The target was the anti-sigma factor antagonist from Candidatus Marinimicrobia.

Target sequence: MKYSHDQVGDTLIFRIEEHRLHTALSVEVKEKLDELLQNKEVKNLLFNLSMVKSIDSSGLSSLLFGRRLIADREGKCLIINPQPKVTSLMRIARLDTVFIIHDDEGSALKSL

Starting minibinder sequence: SEEQRRESERIVRAYLGLVIETLAQAREELEAGEKSPERILRQAADHIGDFTDAHIELLRRVQ

Computed backbone of the complex, before any changes:
Amino acid sequence: MKYSHDQVGDTLIFRIEEHRLHTALSVEVKEKLDELLQNKEVKNLLFNLSMVKSIDSSGLSSLLFGRRLIADREGKCLIINPQPKVTSLMRIARLDTVFIIHDDEGSALKSL
Amino acid sequence: SEEQRRESERIVRAYLGLVIETLAQAREELEAGEKSPERILRQAADHIGDFTDAHIELLRRVQ
């Protein structure tokens, strides 16, 4: 999968650089999050979804998976720049208030 | 309250929709034959667990 990540302080930024966050990609996301979060100094997780045009229930599950891993550390999980189809599915699923949403990585980092 | 009851019902309905979609996806994967049956079951259970935890949290906020 195309992705990038950075760490700023105790915050891991995970950027999904694919257009569709569906079943196959969701498995890869979970595997990569497990790997990256072996670093116990990471306390917060930012999902940058700027490039993601569509998501299904598997994709939502992968975001919730990352959120759960960070919640176990008493940290926050934020969503960056979700496109309209992604926010629509989150609202239909009543998950739009489960995540804190920001327009860009800078504003998200300042809120932490 | 009546509004709390209606919001709880909306949360449960959204959860059930996600579960139904998860099971439909598992059924499609079984028909495609590209994943082992054990992996199909484990992935479906994992997705449902994620949704269950999130939606129980939402229900607790209502009450």

All structures and binding outcomes described here were computed, and none was measured in an assay.

## Round 1

Making L18I+E29K+K35F in the starting binder lowered predicted binding. On binder helix 1, L18 had rested against target A93, which isoleucine only grazed. Position 29, on the same helix, and loop position 35 lost their faint contact with target T23, and binder Q25 lost its hydrogen bond to target S58. Any of these losses may have mattered. The starting design remained the reference, the best design so far.

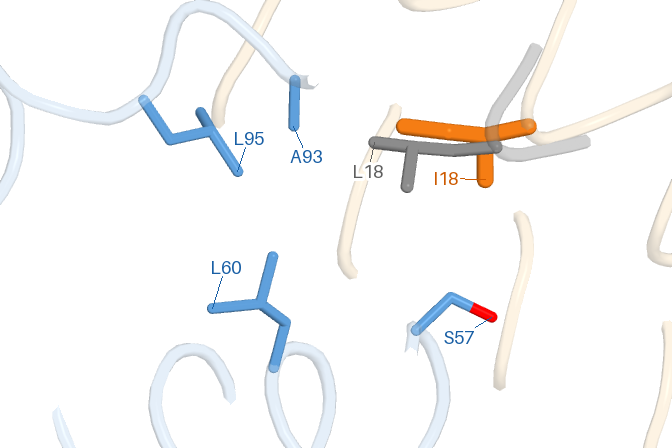
L18I, with the old side chain gray, the new one orange, and target S57, L60, A93 and L95 blue. In every panel, a dashed line is a polar contact in that particular model; the text follows the consensus of the predictions, so the two can differ.

## Round 2

When T22V+D46G was introduced, the predicted verdict was improvement. Binder position 22 brushed target S57 as before. On helix 2, D46 had lacked a steady partner, while glycine lightly touched target K30 and S61, and neighboring binder H47 gained hydrogen bonds to both. Removing the aspartate may have let the helix settle better, although neither substitution was tested alone. Both entered the reference.

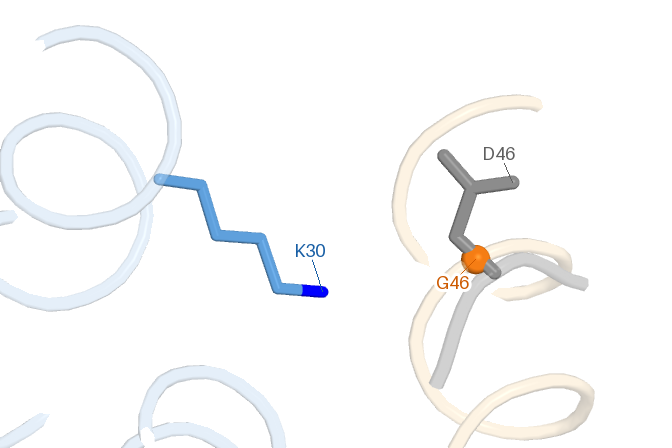
D46G beside target K30.

## Round 3

Per the model, F51H+E57Q+R61W probably lowered affinity sharply. On binder helix 2, F51 had nestled among target S57, L60, S61 and L64, E57 had paired with target R67, and R61 had hydrogen-bonded to the backbone of target T97. The variant could not be placed reliably. Polar histidine may have suited the leucine-lined patch poorly.

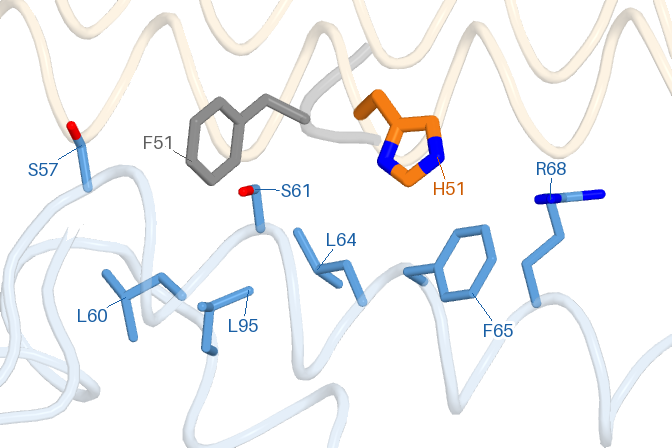
F51H among target S57, L60, S61 and L64.

## Round 4

Binding was modelled for F51W+H55N, which hurt it severely. No trustworthy binding position emerged. Tryptophan may have crowded the patch around target L60 and L64, while replacing binder H55 put at risk its packing against target L95 and its hydrogen bond to the A93 backbone.

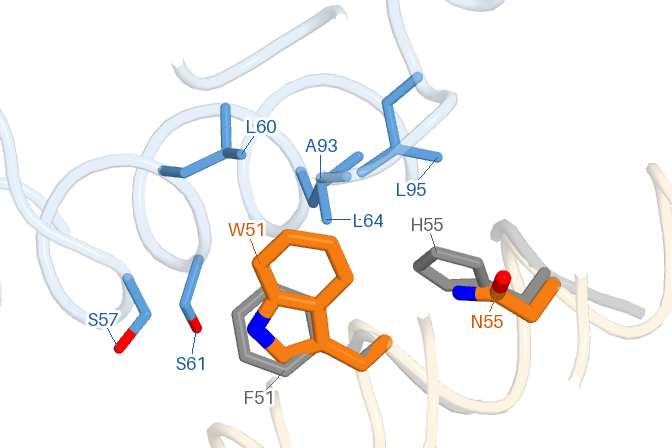
F51W+H55N with target L60, L64, A93 and L95.

## Round 5

R10Y+D50S+A54I registered as a large predicted regression from the reference. Binder D50 had formed salt bridges with target K30 and R68, which short, neutral serine could not reproduce. Binder R10 and A54 had lain against target R94 and L64, respectively. The variant's placement was uncertain, so lost charge pairing was only one plausible cause.

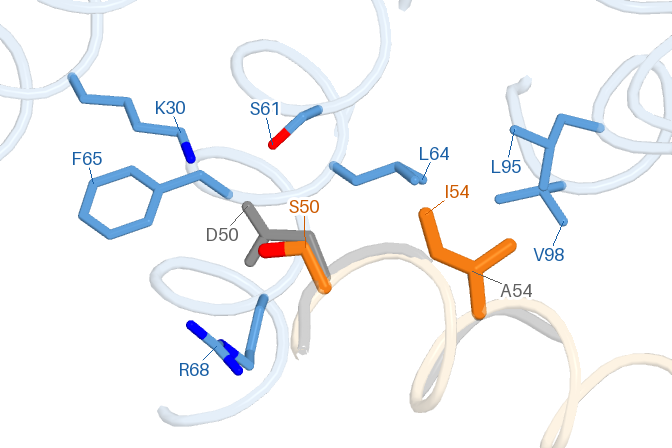
D50S+A54I, laid onto the earlier design's pose, near target K30, L64 and R68.

## Round 6

Given Q25E+H47E+R61K, the variant was expected to bind about as well as the reference. Binder position 47 traded hydrogen bonds with target K30 and S61 for bonding to S58, while keeping its packing. Positions 25 and 61 lost hydrogen bonds to target T23 and T97, and binder E7 gained a salt bridge to target R94. These shifts may have balanced, and the reference stood.

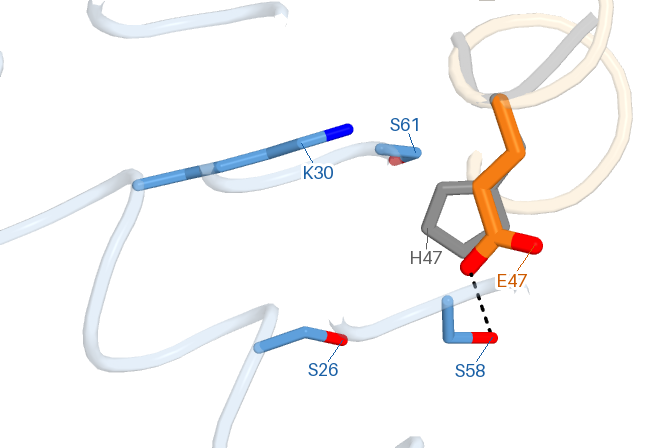
H47E with target S26, K30, S58 and S61.

## Round 7

Making Q43N left predicted binding about where it was. The shorter amide on binder helix 2 packed against target V27, which glutamine had only skimmed. That closer fit apparently added little, and it was not adopted in this round.

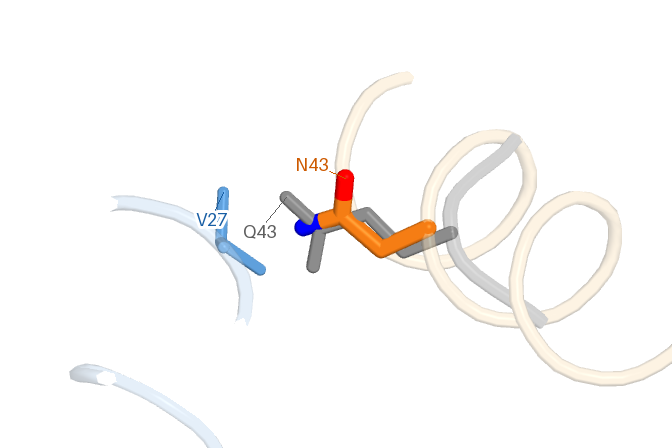
Q43N next to target V27.

## Round 8

With E21F+E57R+R61N introduced, the computed verdict was severe impairment. Phenylalanine at binder position 21 lay against target D56 and S57 but gave up the hydrogen bond to S57. E57R turned a salt bridge with target R67 into a meeting of positive charges, a likely penalty, and binder N61 held no lasting contact.

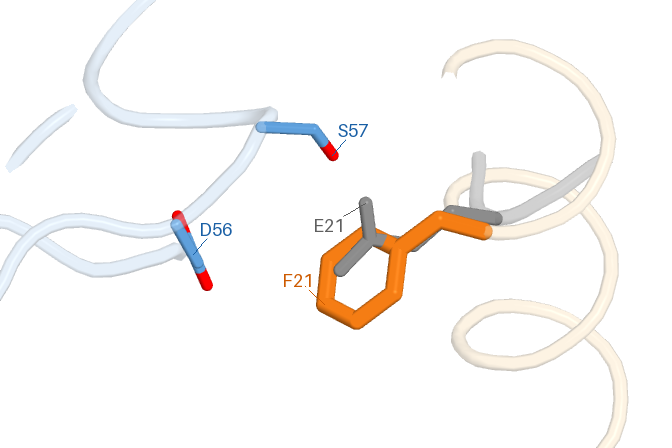
E21F against target D56 and S57.

## Round 9

According to the model, G17P+Q25N+Q43N probably boosted affinity. Binder P17, on helix 1, had no steady target partner, N25 kept the hydrogen bond to target T23, and N43 packed against target V27. Binder E21 gained a hydrogen bond to the backbone of target S57. Since Q43N alone had been neutral, the helix 1 substitutions may have contributed by subtly repositioning that helix. All three were carried forward.

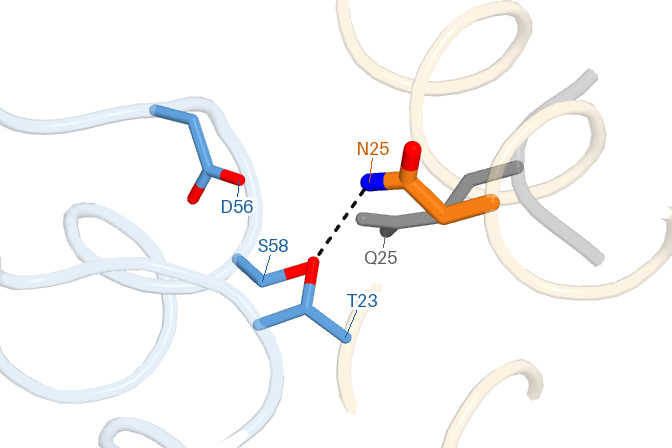
Q25N with target T23, D56 and S58.

## Round 10

Binding was computed for A14S+L18Y+N43L, which hurt it badly. Binder S14 and Y18 added hydrogen bonds to the target backbone at A93 and L89, and L43 stayed against target V27. However, binder E21 lost its bond to the target S57 backbone, and binder N25 its bond to target T23. The larger side chains may have pushed helix 1 out of place.

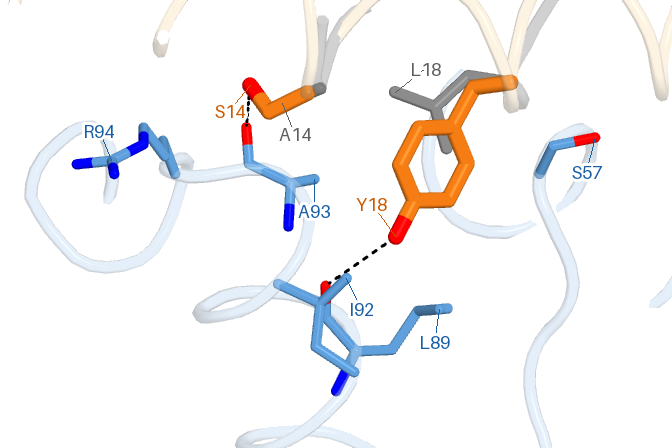
A14S+L18Y facing target S57, L89, A93 and R94.

## Round 11

E7W+I11D came out as a steep predicted regression. On binder helix 1, tryptophan gave up the salt bridge from E7 to target R94, while D11 formed its own with that arginine. This exchange did not explain so large a drop.

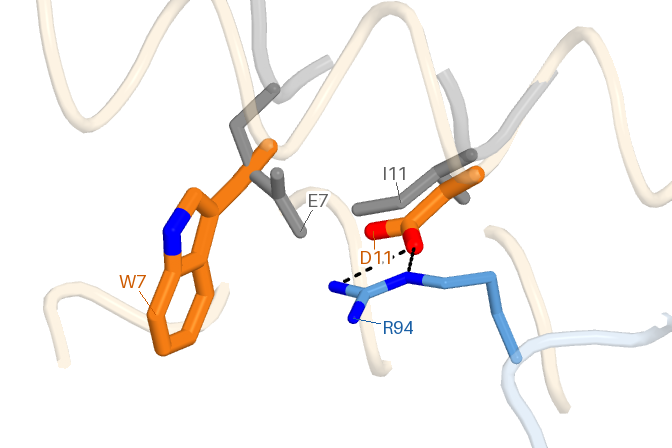
E7W+I11D around target R94.

## Round 12

Given F51L, the variant was expected to surpass the reference in binding. Leucine only lightly touched target S57, L60, S61 and L64, where phenylalanine had packed, and no longer reached L95. Binder L18 gained a backbone hydrogen bond to target S57. A smaller hydrophobic side chain may have eased the fit, consistent with the poor showing of variants carrying bulky tryptophan or polar histidine. F51L joined the reference.

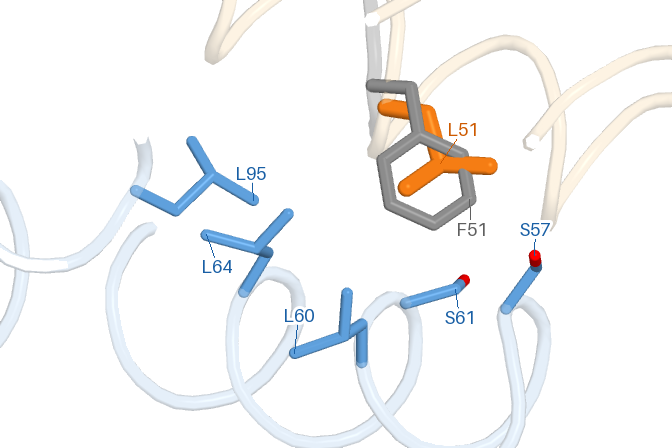
F51L among target S57, L60, S61, L64 and L95.

## Round 13

Making A14D+A54V+L58G sent predicted binding far down, leaving no dependable model of the complex. Binder A14 had fitted against target A93 and R94, where aspartate may have been too large or polar. Valine added bulk facing target L64, and glycine, a poor helix former, removed the side chain that had covered target R94 and V98.

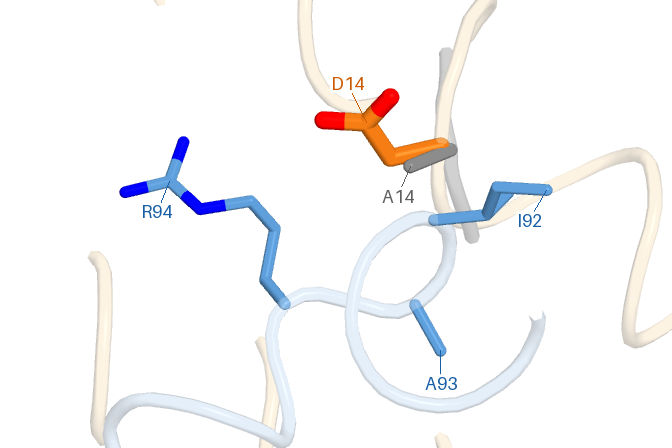
A14D near target I92, A93 and R94.

## Round 14

When V22T+R39E was introduced, the predicted verdict was essentially no change. Binder T22 hydrogen-bonded to target S57, while reversing the charge at position 39 on helix 2 removed a salt bridge with target E31. The effects may have cancelled or both been small. Neither substitution was kept.

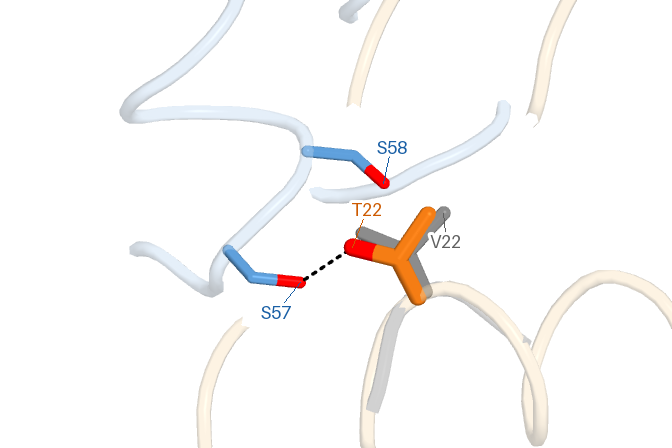
V22T beside target S57 and S58.

## Round 15

Per the model, E21T+R61Y probably lowered affinity. Threonine still touched target S57 but lacked the hydrogen bonds binder E21 had made to its side chain and backbone, perhaps for want of reach. Tyrosine removed a positive charge near target R67 but found no steady partner.

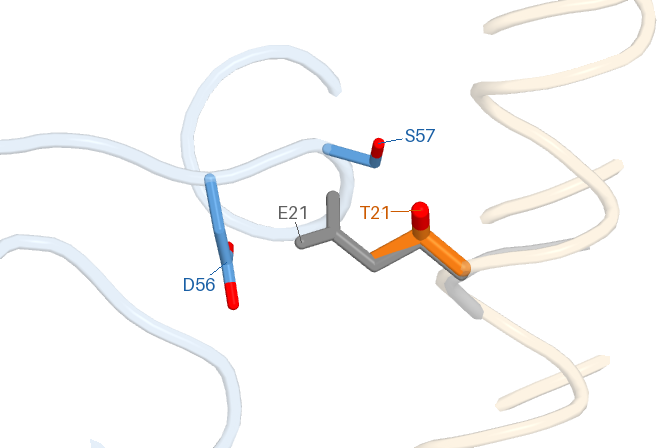
E21T with target D56 and S57.

## Round 16

Binding was modelled for E7Q+D50L+R61D, which weakened it greatly. The binder's position became uncertain. Its E7 and D50 had supplied negative charges for target R94 and for target K30 and R68, respectively, and neither glutamine nor leucine could sustain those salt bridges.

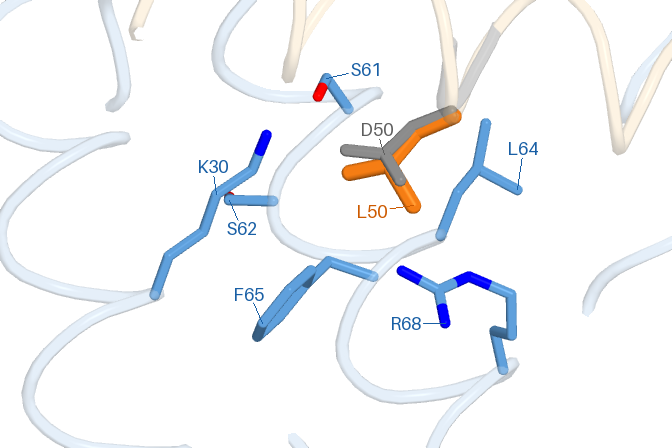
D50L, laid onto the earlier design's pose, near target K30, S61, F65 and R68.

## Round 17

D50Q+L58M+R61V marked a large predicted regression, again without a reliable placement. Glutamine kept binder position 50 polar but uncharged, suggesting that polarity alone did not satisfy target K30 and R68. Altered packing by binder M58 could also have contributed.

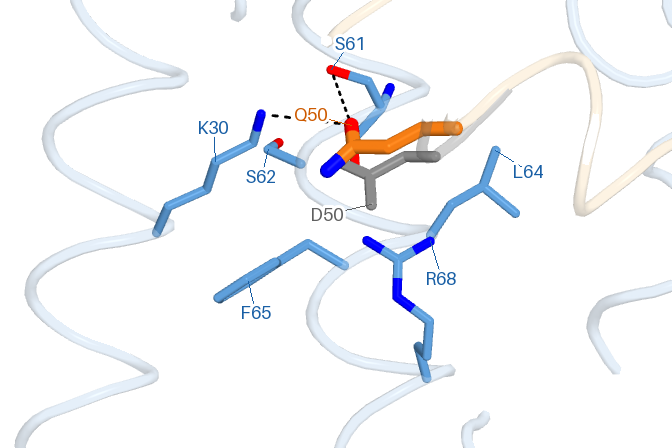
D50Q with target K30, S61, F65 and R68.

## Round 18

Given E21Q+N43Q+R61K, the variant was expected to roughly equal the reference, which was retained. Binder Q21 lost the hydrogen bonds to target S57, and Q43 still packed against target V27. Like-charge encounters with target D56 and R67 disappeared, perhaps compensating. Round 15 had made similar trades and fared worse, so these contacts alone did not explain the difference.

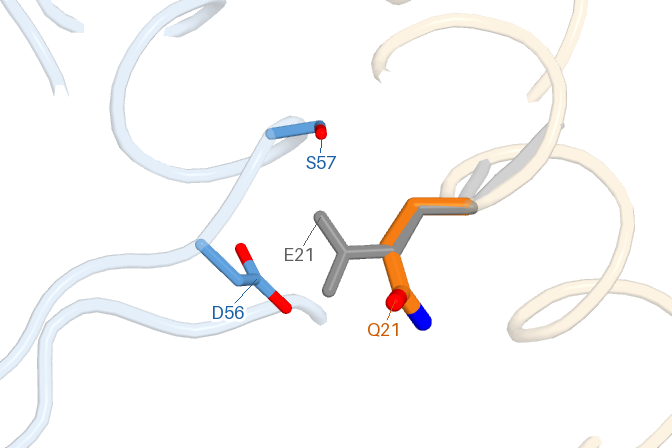
E21Q beside target D56 and S57.

## Round 19

Making I11N left predicted binding essentially unchanged. Asparagine hydrogen-bonded to target R94, which isoleucine had scarcely reached. The new bond may merely have replaced bonds to water, and the substitution was not kept.

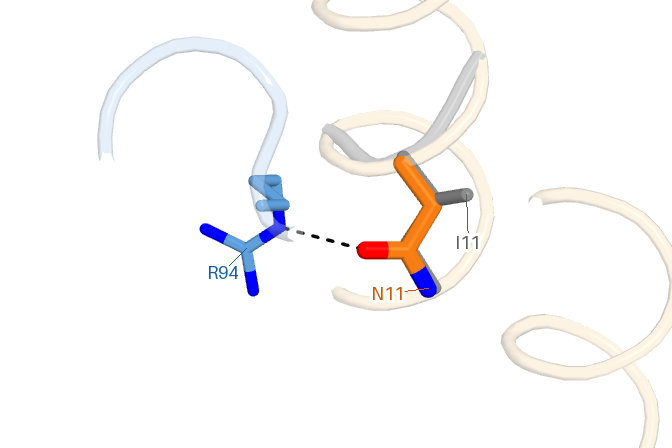
I11N next to target R94.

## The final design and what the predictions favored

The best design was the reference from round 12, carrying G17P+T22V+Q25N+Q43N+D46G+F51L. It was predicted to bind far better than the start, with a confidently modelled interface.

Final sequence: SEEQRRESERIVRAYLPLVIEVLANAREELEAGEKSPERILRNAAGHIGDLTDAHIELLRRVQ

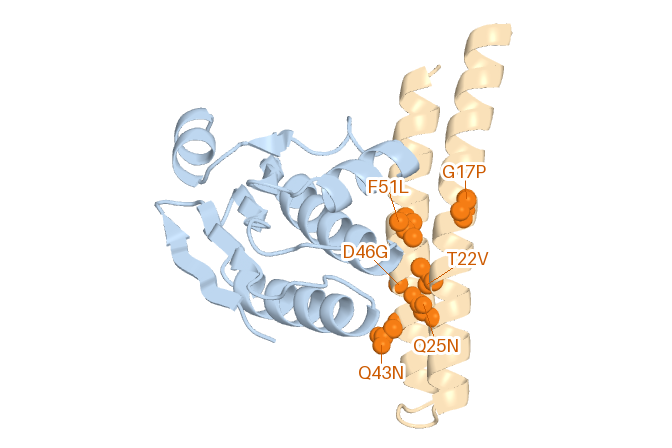
The final complex, with the target pale blue, the binder pale orange, and side chains that differ from the start as orange spheres.

The predictions favored acidic binder residues facing the target's basic ones: D50 for target K30 and R68, E57 for target R67, and E7 for target R94. They favored compact nonpolar packing from binder A14, L18, A54 and L58 against the target surface around L64, A93 and V98, with binder H55 bonding to the A93 backbone. Leucine was preferred to phenylalanine at binder position 51, the only gain traced to a single substitution. Polar side chains suited binder positions 21, 25 and 47, near target T23, S57 and S61, while positions 11, 43 and 61 tolerated some variation. Binder P17 and G46 arrived in favorable combinations.

The changes to avoid, all inferred from combined substitutions, were removing the charge at binder position 50, reversing it at 57, enlarging 14 or 54, replacing the leucines at 18 or 58, and placing a bulkier or polar ring at 51.